The surface this antibody covered lay toward the N-terminal end of a pentapeptide repeat-containing protein from an uncultured Cetobacterium species. It was made of short strands and their neighbouring loops, with aromatic and aliphatic side chains set among charged ones. The binder was an Fv, a pair of heavy and light variable domains. Every structure and every effect on binding described here was computed, and none was measured.

The target sequence was: MYIGIEIFDKEIKKETYIEKNIIQSYFENCKFIEVNFIDCIFEDIIFENSTINLTKFNGCKFDNVKFKNCEIVGVNFSELSKFILDFSLEGTLIKYCTFIKLDLKKLKFIRNIIEETSFEECNMKEIIMENNKFKEVYFKNCDMRKGNFKDCSNLQVNPLNNNLKNAIFSLDSGILILKELGIKIEN

The starting design was: VH: DVQLVESGGGLVQPGGSRKLSCSASGFTFDEYQMHWVRQAPEKGLEWVAYIESFSDPAYYADTVKGRFTISRDDPKNTLFLQMTSLRSEDTAMYYCVRVVLFGEDGDTYFWGQGTTLTVSS VL: DIVMTQATSSVPVTPGESVSISCRSSKSVERPFGDSRLYWFLQRPGQSPQLLIYRASNRASGVPDRFSGSGSGTAFTLTISRLEAEDVGVYYCMQGAGVPRTFGAGTKLELK

This is the structural model for those sequences.
Amino acid sequence: MYIGIEIFDKEIKKETYIEKNIIQSYFENCKFIEVNFIDCIFEDIIFENSTINLTKFNGCKFDNVKFKNCEIVGVNFSELSKFILDFSLEGTLIKYCTFIKLDLKKLKFIRNIIEETSFEECNMKEIIMENNKFKEVYFKNCDMRKGNFKDCSNLQVNPLNNNLKNAIFSLDSGILILKELGIKIEN
Amino acid sequence: DVQLVESGGGLVQPGGSRKLSCSASGFTFDEYQMHWVRQAPEKGLEWVAYIESFSDPAYYADTVKGRFTISRDDPKNTLFLQMTSLRSEDTAMYYCVRVVLFGEDGDTYFWGQGTTLTVSS
Amino acid sequence: DIVMTQATSSVPVTPGESVSISCRSSKSVERPFGDSRLYWFLQRPGQSPQLLIYRASNRASGVPDRFSGSGSGTAFTLTISRLEAEDVGVYYCMQGAGVPRTFGAGTKLELK
Repeated sequence: MYIGIEIFDKEIKKETYIEKNIIQSYFENCKFIEVNFIDCIFEDIIFENSTINLTKFNGCKFDNVKFKNCEIVGVNFSELSKFILDFSLEGTLIKYCTFIKLDLKKLKFIRNIIEETSFEECNMKEIIMENNKFKEVYFKNCDMRKGNFKDCSNLQVNPLNNNLKNAIFSLDSGILILKELGIKIEN
Repeated sequence: DVQLVESGGGLVQPGGSRKLSCSASGFTFDEYQMHWVRQAPEKGLEWVAYIESFSDPAYYADTVKGRFTISRDDPKNTLFLQMTSLRSEDTAMYYCVRVVLFGEDGDTYFWGQGTTLTVSS
Repeated sequence: DIVMTQATSSVPVTPGESVSISCRSSKSVERPFGDSRLYWFLQRPGQSPQLLIYRASNRASGVPDRFSGSGSGTAFTLTISRLEAEDVGVYYCMQGAGVPRTFGAGTKLELK
């Protein structure tokens, strides 16, 4: 049981943590490199200005976990427990990550750079995904109804295999969606 | 019954070395943030160092950085302060402090009785 | 480093009166969980320090309700109502927001 942990400027590399409860804790300018969290609970956590690289969260629960100004590279979020999953991504680079069969309803992913990442079979109803920059990001069989995708760049979503009903897009994103249908847009 | 008992103080010459110990009992030592705080004679409190319970990162006051090392031996419920290159201004009562943030009863600072270090020719 | 300033070094007091002690920090001591990392300690003569107030306004366990803390950001006040003779000693503020942790220089309460 770790409560009120405050860690600054620390590199944690190739360590394994099993069934640890980490609560009301703050990590700033930390690097988690090839770390293996197994069945851990993260509750009321802030990661700020930190790097999470090739790190596993197998069976871990995220209950109010915030990533602010972080770099998250090579993380399979699909390994998280689907029972309790509440986190946010703000001002963060997400690259080479995977989101499969996750409940992301109403979560907040704002002002991120998202690259080489896939969302498959996710519940993204009412998700807040404003001001994100996308590069080679794929959405497959996702429920995106009532999602807020305003002010995103390069957001390419195939409307034939994702449910976009009542989702909010900026004009530029709307044009990209039409192009996914094979429509040619000229002025 | 939480107890913190400091030891290892005494008289040391300038430039010398000393290792302070703090024996802990009555709680699960490896889950707690531990601090050293000192008080020079007739002076105020000065924070010296702390060590976290997760991955054991350590942090130091500028006045001791590079000369002092905080460490813990969790199996033995013991906190240490290794001091080198001691100066007369390091003369103080040294307190071991257990800190809990966001505990069930709020934050706590539990202080030992202290051990006195005197750095004098 | 965050500098903690207690402008008053000594205050003569009389039992029964109310006393306020000020503490200012050179930078904000607010932390992301919506809390001010400002702590008040009392050190009675010959004793180890004792925590009175944690996170600006919360009384530590066992501390009488005549002690109260207030403030946020960079300015903080400890108030003692109906002061008792046993309340004499040196009061320190400390910030727990940054590394290094830092104390104020202390404010001594002395019986008139």

Heavy-chain residues carry the prefix H:, light-chain residues carry L:, and residues without a prefix belong to the target. Numbering runs sequentially along each chain and follows no antibody scheme.

At the start, the heavy chain's second binding loop, CDR-H2, lay along the target's early residues, with H:F54 in a largely hydrophobic patch that included Y2, I5, Y17 and I22. The light chain covered Y26 and I46 and formed salt bridges to E6 through L:R37 and L:R101. Each variant was built on the running best and compared with it.

The first variant changed S to R at position H:55, in CDR-H2, and predicted binding was unchanged. The serine had rested against I12. The arginine kept that contact and reached E15 to form a salt bridge. Elsewhere, H:Q33 gained a hydrogen bond to E6, but H:E52 came close to that same negative charge, and contacts with M1, Y2 and I22 were lost. The gains and losses may have cancelled, and the starting design remained the running best.

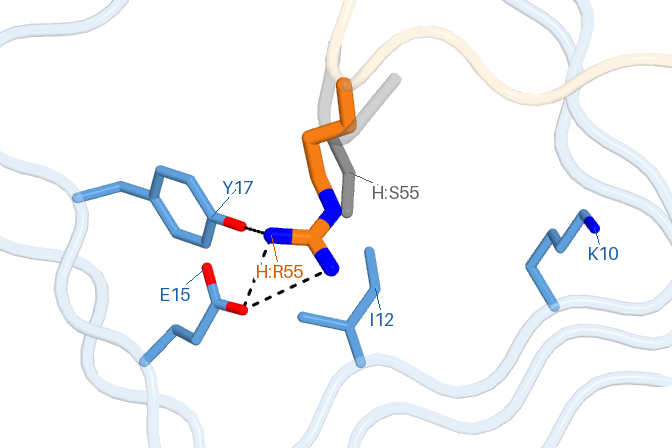
S to R at position H:55 near K10, I12, E15 and Y17, with the old side chain in gray, the new one in orange and the target's residues in blue. Each close-up shows one of several predicted models, with close polar atoms joined by dashes; the discussion ignores those that don't recur across predictions.

Next came V to Q at position H:100, in CDR-H3, which outperformed the starting design in silico. The valine had made no consistent contact with the target, whereas the glutamine formed a hydrogen bond to the backbone of I3. A longer side chain ending in an amide can reach backbone groups exposed in a loop, which probably explains the gain. This variant became the running best.

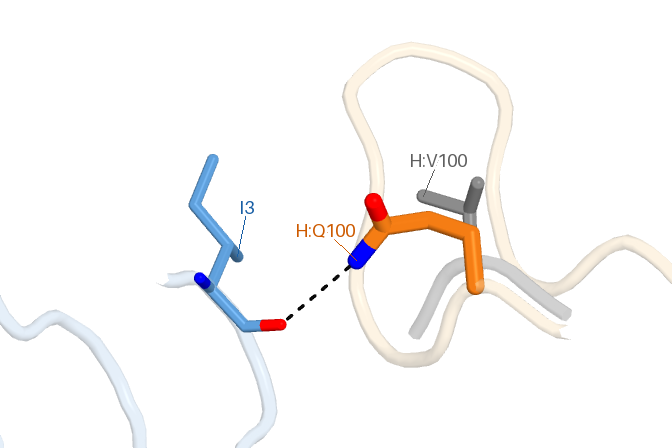
V to Q at position H:100, shown with I3.

Two changes in CDR-H2 followed together, F to L at position H:54 and P to F at position H:57. Predicted binding was improved. The leucine retained Y2, Y17 and I22, gave up I5, I7 and F27, and picked up K20. The new phenylalanine kept the proline's contacts with I7 and K10 and extended to I12, which H:S55 no longer covered. K10 also gained a hydrogen bond from the H:A58 backbone and a contact with H:Y59.

An aromatic ring is a good partner for isoleucines and for the hydrocarbon stem of a lysine, so the loop may have sat more snugly along this strand. Neither change could be credited alone, and both were carried forward.

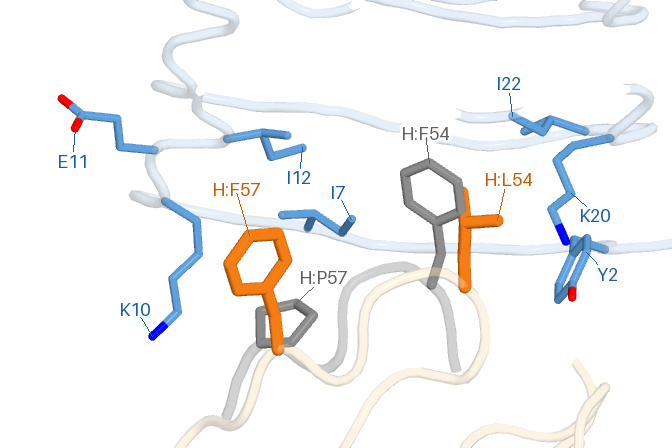
F to L at position H:54 and P to F at position H:57, among Y2, I7, K10, I12, K20 and I22.

Pairing S to L at position H:53 with G to L at position L:96 gave a predicted loss. The heavy-chain leucine kept the serine's contact with Y2 and added I5, while position L:96, in CDR-L3, only grazed E6 before and after. However, the hydrogen bonds from H:E31 to M1 and from H:Q100 to I3 disappeared, and H:L54 traded I22 for F27. Added bulk may have displaced the target's N-terminal loop, though either change could have been responsible. Neither was kept.

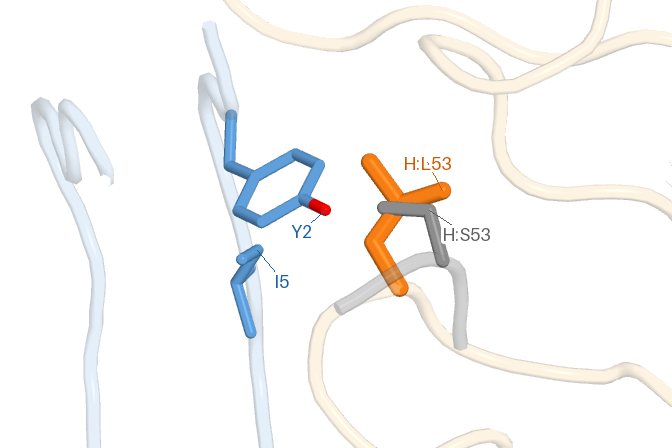
S to L at position H:53, beside Y2 and I5.

With Y to Q at position H:59, the design underperformed in silico. This CDR-H2 tyrosine had lain against I7, F8 and K10 and made a hydrogen bond to the F8 backbone. The glutamine held none of these reliably. Although H:F57 picked up F8, it lost I12, and the hydrogen bonds from H:A58 and H:Q100 went too. A flexible polar side chain seemed a poor substitute for the broad ring, and the tyrosine stayed.

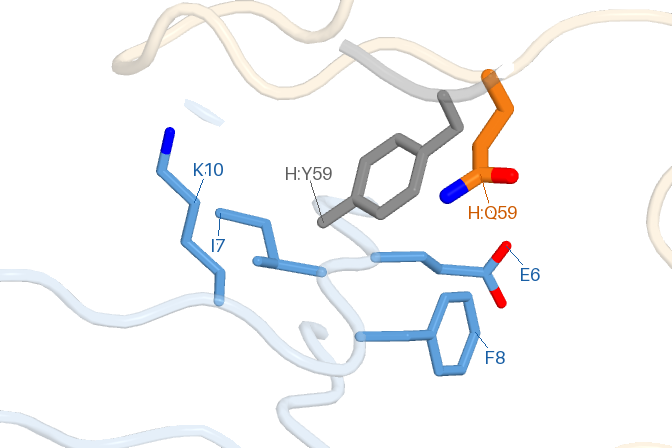
Y to Q at position H:59, along E6, I7, F8 and K10.

A more conservative change at the same site, Y to F at position H:59, was also predicted to weaken binding. The ring still met I7, F8 and K10, and the only contact lost was the hydrogen bond to the F8 backbone. Since phenylalanine is tyrosine without its hydroxyl, this comparison pointed to the hydroxyl as useful in its own right. The running best stood.

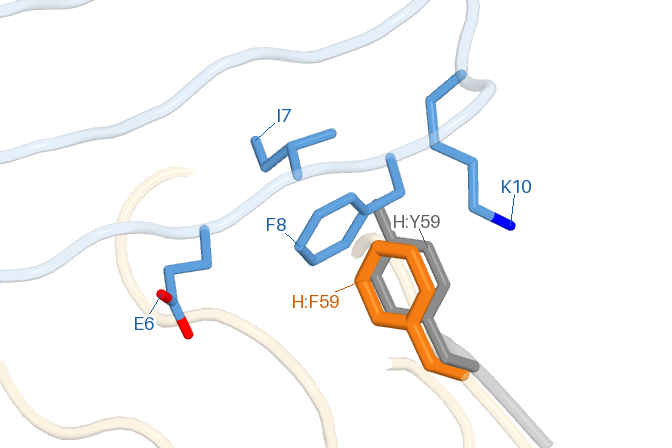
Y to F at position H:59, with E6, I7, F8 and K10.

The next variant combined F to V at position H:57 with A to V at position L:97, and predicted binding was reduced. The valine at H:57 still met I7 and K10 but fell short of I12. In CDR-L3, alanine and valine alike only brushed F8. H:L54 gained I5, while H:Q100 lost its hydrogen bond. The shorter reach at H:57 was a plausible cause, although the pairing left that uncertain, and both changes were dropped.

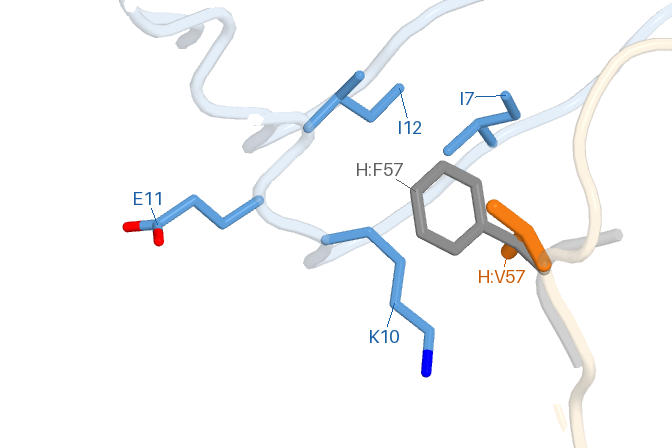
F to V at position H:57, next to I7, K10, E11 and I12.

Changing S to W at position H:53, this time with no accompanying change, led to a predicted loss. Like the earlier leucine, the tryptophan contacted both Y2 and I5, and again the hydrogen bonds to the M1 and I3 backbones vanished. H:L54 also shifted from Y17 to I5. The repeated pattern suggested that a large side chain here gained hydrophobic contact at the expense of the fit around it. The serine was retained.

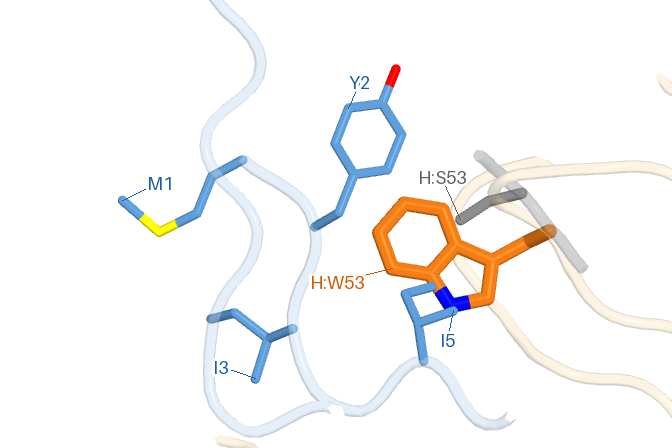
S to W at position H:53, near M1, Y2, I3 and I5.

In CDR-H3, F to W at position H:102 made no appreciable difference to predicted binding. Both rings lay against Q24, and the larger one found no additional partner. Extra aromatic surface apparently offered little beside this polar residue, so the change was not adopted.

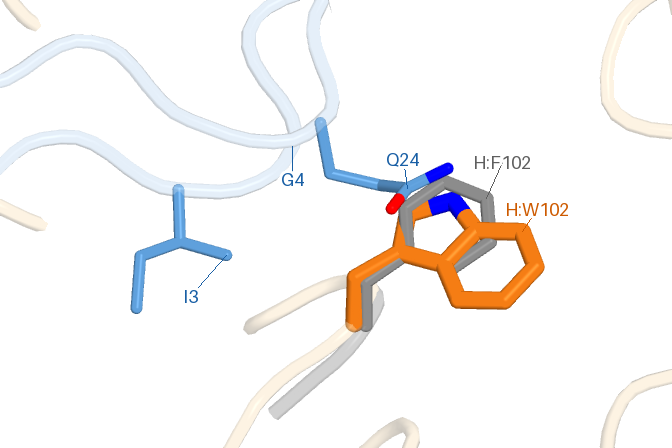
F to W at position H:102, shown with I3, G4 and Q24.

Then came E to T at position H:52 together with F to S at position H:57, a variant that underperformed in silico. The glutamate had lain against I5 and E6 and made a hydrogen bond to the E6 backbone, whereas the threonine only skimmed E6 and I7. The serine at H:57 lost I12 and kept just marginal contact with I7 and K10. K10 also lost its contacts with H:A58 and H:Y59. Shortening both side chains probably loosened the loop's hold on the strand, and the pair was discarded.

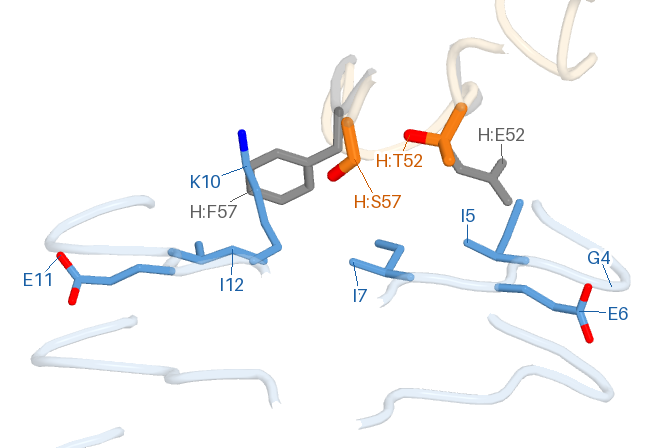
E to T at position H:52 and F to S at position H:57, facing I5, E6, I7, K10 and I12.

For D to F at position H:30, in CDR-H1, predicted binding stayed about level. The aspartate had hardly reached Y2, and the phenylalanine settled against it. Meanwhile, H:L54 exchanged Y17 for I5. The new aromatic contact may have been too peripheral to matter, or offset by that shift, and the aspartate stayed.

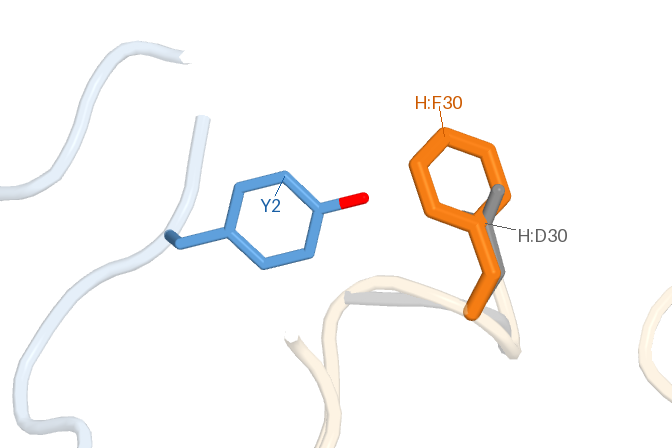
D to F at position H:30, beside Y2.

The combination of S to N at position H:53 and L to P at position H:54 produced a large predicted loss. The asparagine made only glancing contact with Y2 and I5. The proline kept Y2 but no longer reached Y17, K20 or I22, and a new contact between H:E52 and I7 evidently did not compensate. Proline is short and restricts the backbone, so it may have both vacated the hydrophobic patch and distorted the loop. Its share of the loss could not be separated from the asparagine's, and neither was kept.

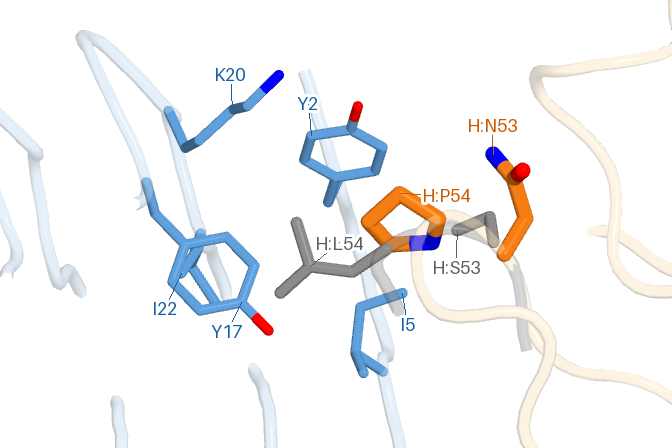
S to N at position H:53 and L to P at position H:54, with Y2, I5, Y17, K20 and I22.

Another variant joined S to H at position H:53 with Y to N at position H:59, and it was predicted to weaken binding sharply. The histidine contacted Y2 as the serine had. The asparagine preserved contact with F8 and the hydrogen bond to its backbone, but lost I7 and K10. The hydrogen bonds to M1 and I3 disappeared once more, as did a contact between L:R31 and F8. The result was consistent with crowding at H:53 and with a need for the ring at H:59, without isolating either. The running best was unaffected.

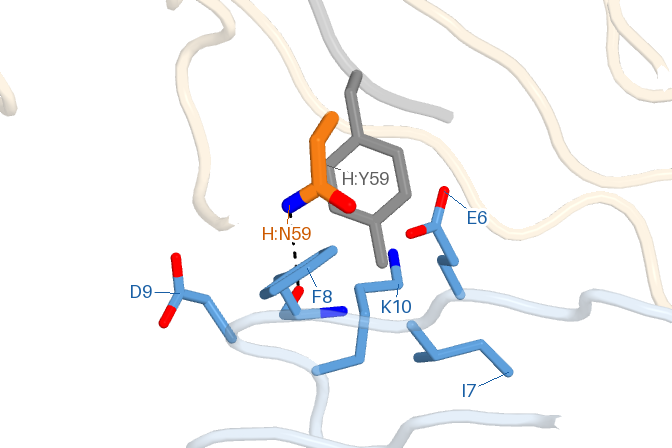
Y to N at position H:59, along E6, I7, F8, D9 and K10.

On the light chain, V to L at position L:99 left predicted binding essentially where it was. Both aliphatic side chains rested against F8 from CDR-L3, and the longer one reached nothing new. The site seemed to accept either, and the valine was retained.

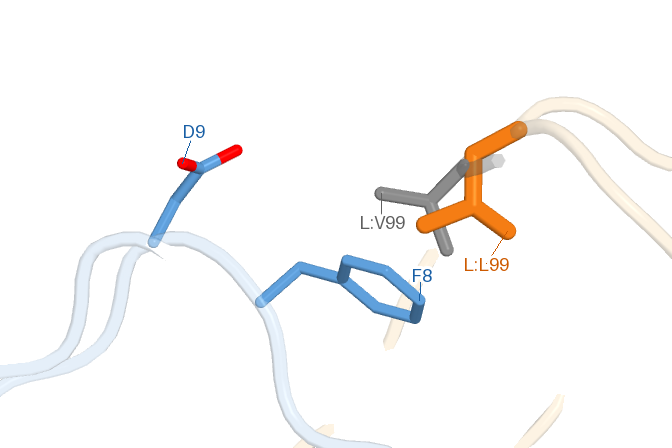
V to L at position L:99, near F8 and D9.

The change S to R at position H:55 then returned alongside F to G at position H:102, and the result was a predicted gain. In the running best, the serine only brushed I7 and Y17, while the arginine again formed a salt bridge with E15. The glycine gave up most of the ring's contact with Q24, but the backbone of neighbouring H:G103 now made a hydrogen bond to that residue. H:Q100 exchanged its hydrogen bond for close contact with I3, L:P32 gained K68, and L:R31 lost F8.

Removing the ring may have let CDR-H3 settle closer to the target. The arginine had been neutral on its own, but in a different CDR-H2, so the gain could not be assigned to either change. Both entered the running best.

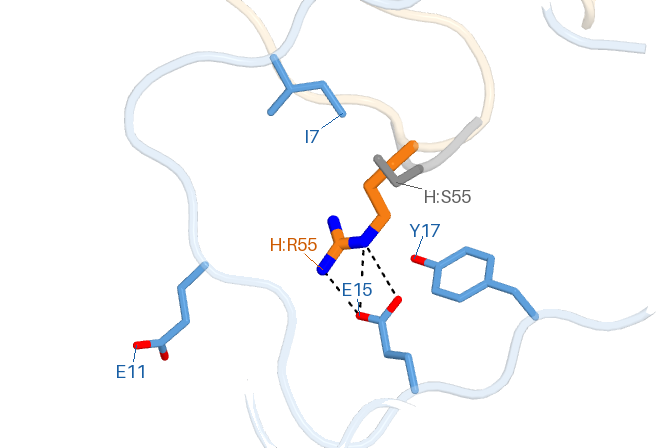
S to R at position H:55, shown with I7, E11, E15 and Y17.

Changing L to Y at position H:101 and R to E at position L:31 greatly reduced predicted binding. Beforehand, the CDR-H3 leucine had lain against E6, and the CDR-L1 arginine had formed a salt bridge with E6 while contacting Y26. The variant could not be placed reliably on the target, so its new contacts were unknown. A negative charge near E6 would be expected to repel it, and the larger tyrosine might have crowded the same spot. Both changes were set aside.

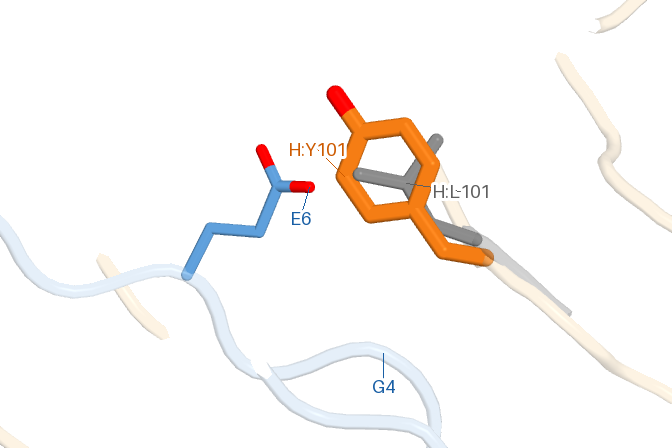
L to Y at position H:101 near G4 and E6, with the variant laid onto the earlier design's pose.

The best design overall therefore differed from the start at five heavy-chain positions, carrying H:L54, H:R55, H:F57, H:Q100 and H:G102. It far outperformed the starting design in silico, and its interface was modelled with confidence.

Its sequence was: VH: DVQLVESGGGLVQPGGSRKLSCSASGFTFDEYQMHWVRQAPEKGLEWVAYIESLRDFAYYADTVKGRFTISRDDPKNTLFLQMTSLRSEDTAMYYCVRVQLGGEDGDTYFWGQGTTLTVSS VL: DIVMTQATSSVPVTPGESVSISCRSSKSVERPFGDSRLYWFLQRPGQSPQLLIYRASNRASGVPDRFSGSGSGTAFTLTISRLEAEDVGVYYCMQGAGVPRTFGAGTKLELK

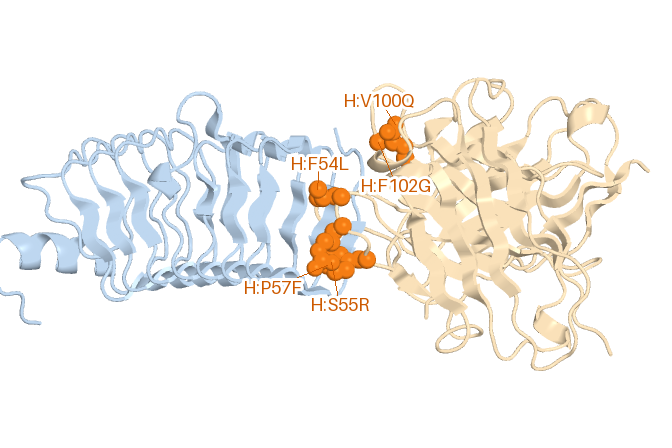
The whole final complex, with the target in pale blue, the binder in pale orange and the side chains that differ from the start as orange spheres.

So what did this target want from a binder? The predictions favored a close fit of CDR-H2 along the strand residues from E6 to I12. That meant a tyrosine at H:59, with both its ring and its hydroxyl, and a large hydrophobic side chain such as phenylalanine at H:57 to span I7, K10 and I12. Leucine at H:54 covered Y2, Y17 and I22, with a small serine beside it at H:53. E6 was surrounded by partners throughout, with H:Y50 and H:E52 bonding to its backbone and, in the final design, the arginines L:R31, L:R37 and L:R101 meeting its charge.

Around that core, the predictions favored glutamine at H:100 against I3, and the combination of arginine at H:55 facing E15 with glycine at H:102 near Q24. Larger hydrophobic side chains at H:30, H:102 and L:99 brought no predicted benefit. The clearest things to avoid were bulk at H:53 and replacing the tyrosine at H:59. On the less direct evidence of paired changes, the predictions also argued against shorter side chains at H:52 and H:57, proline at H:54, and added bulk or a reversed charge beside E6.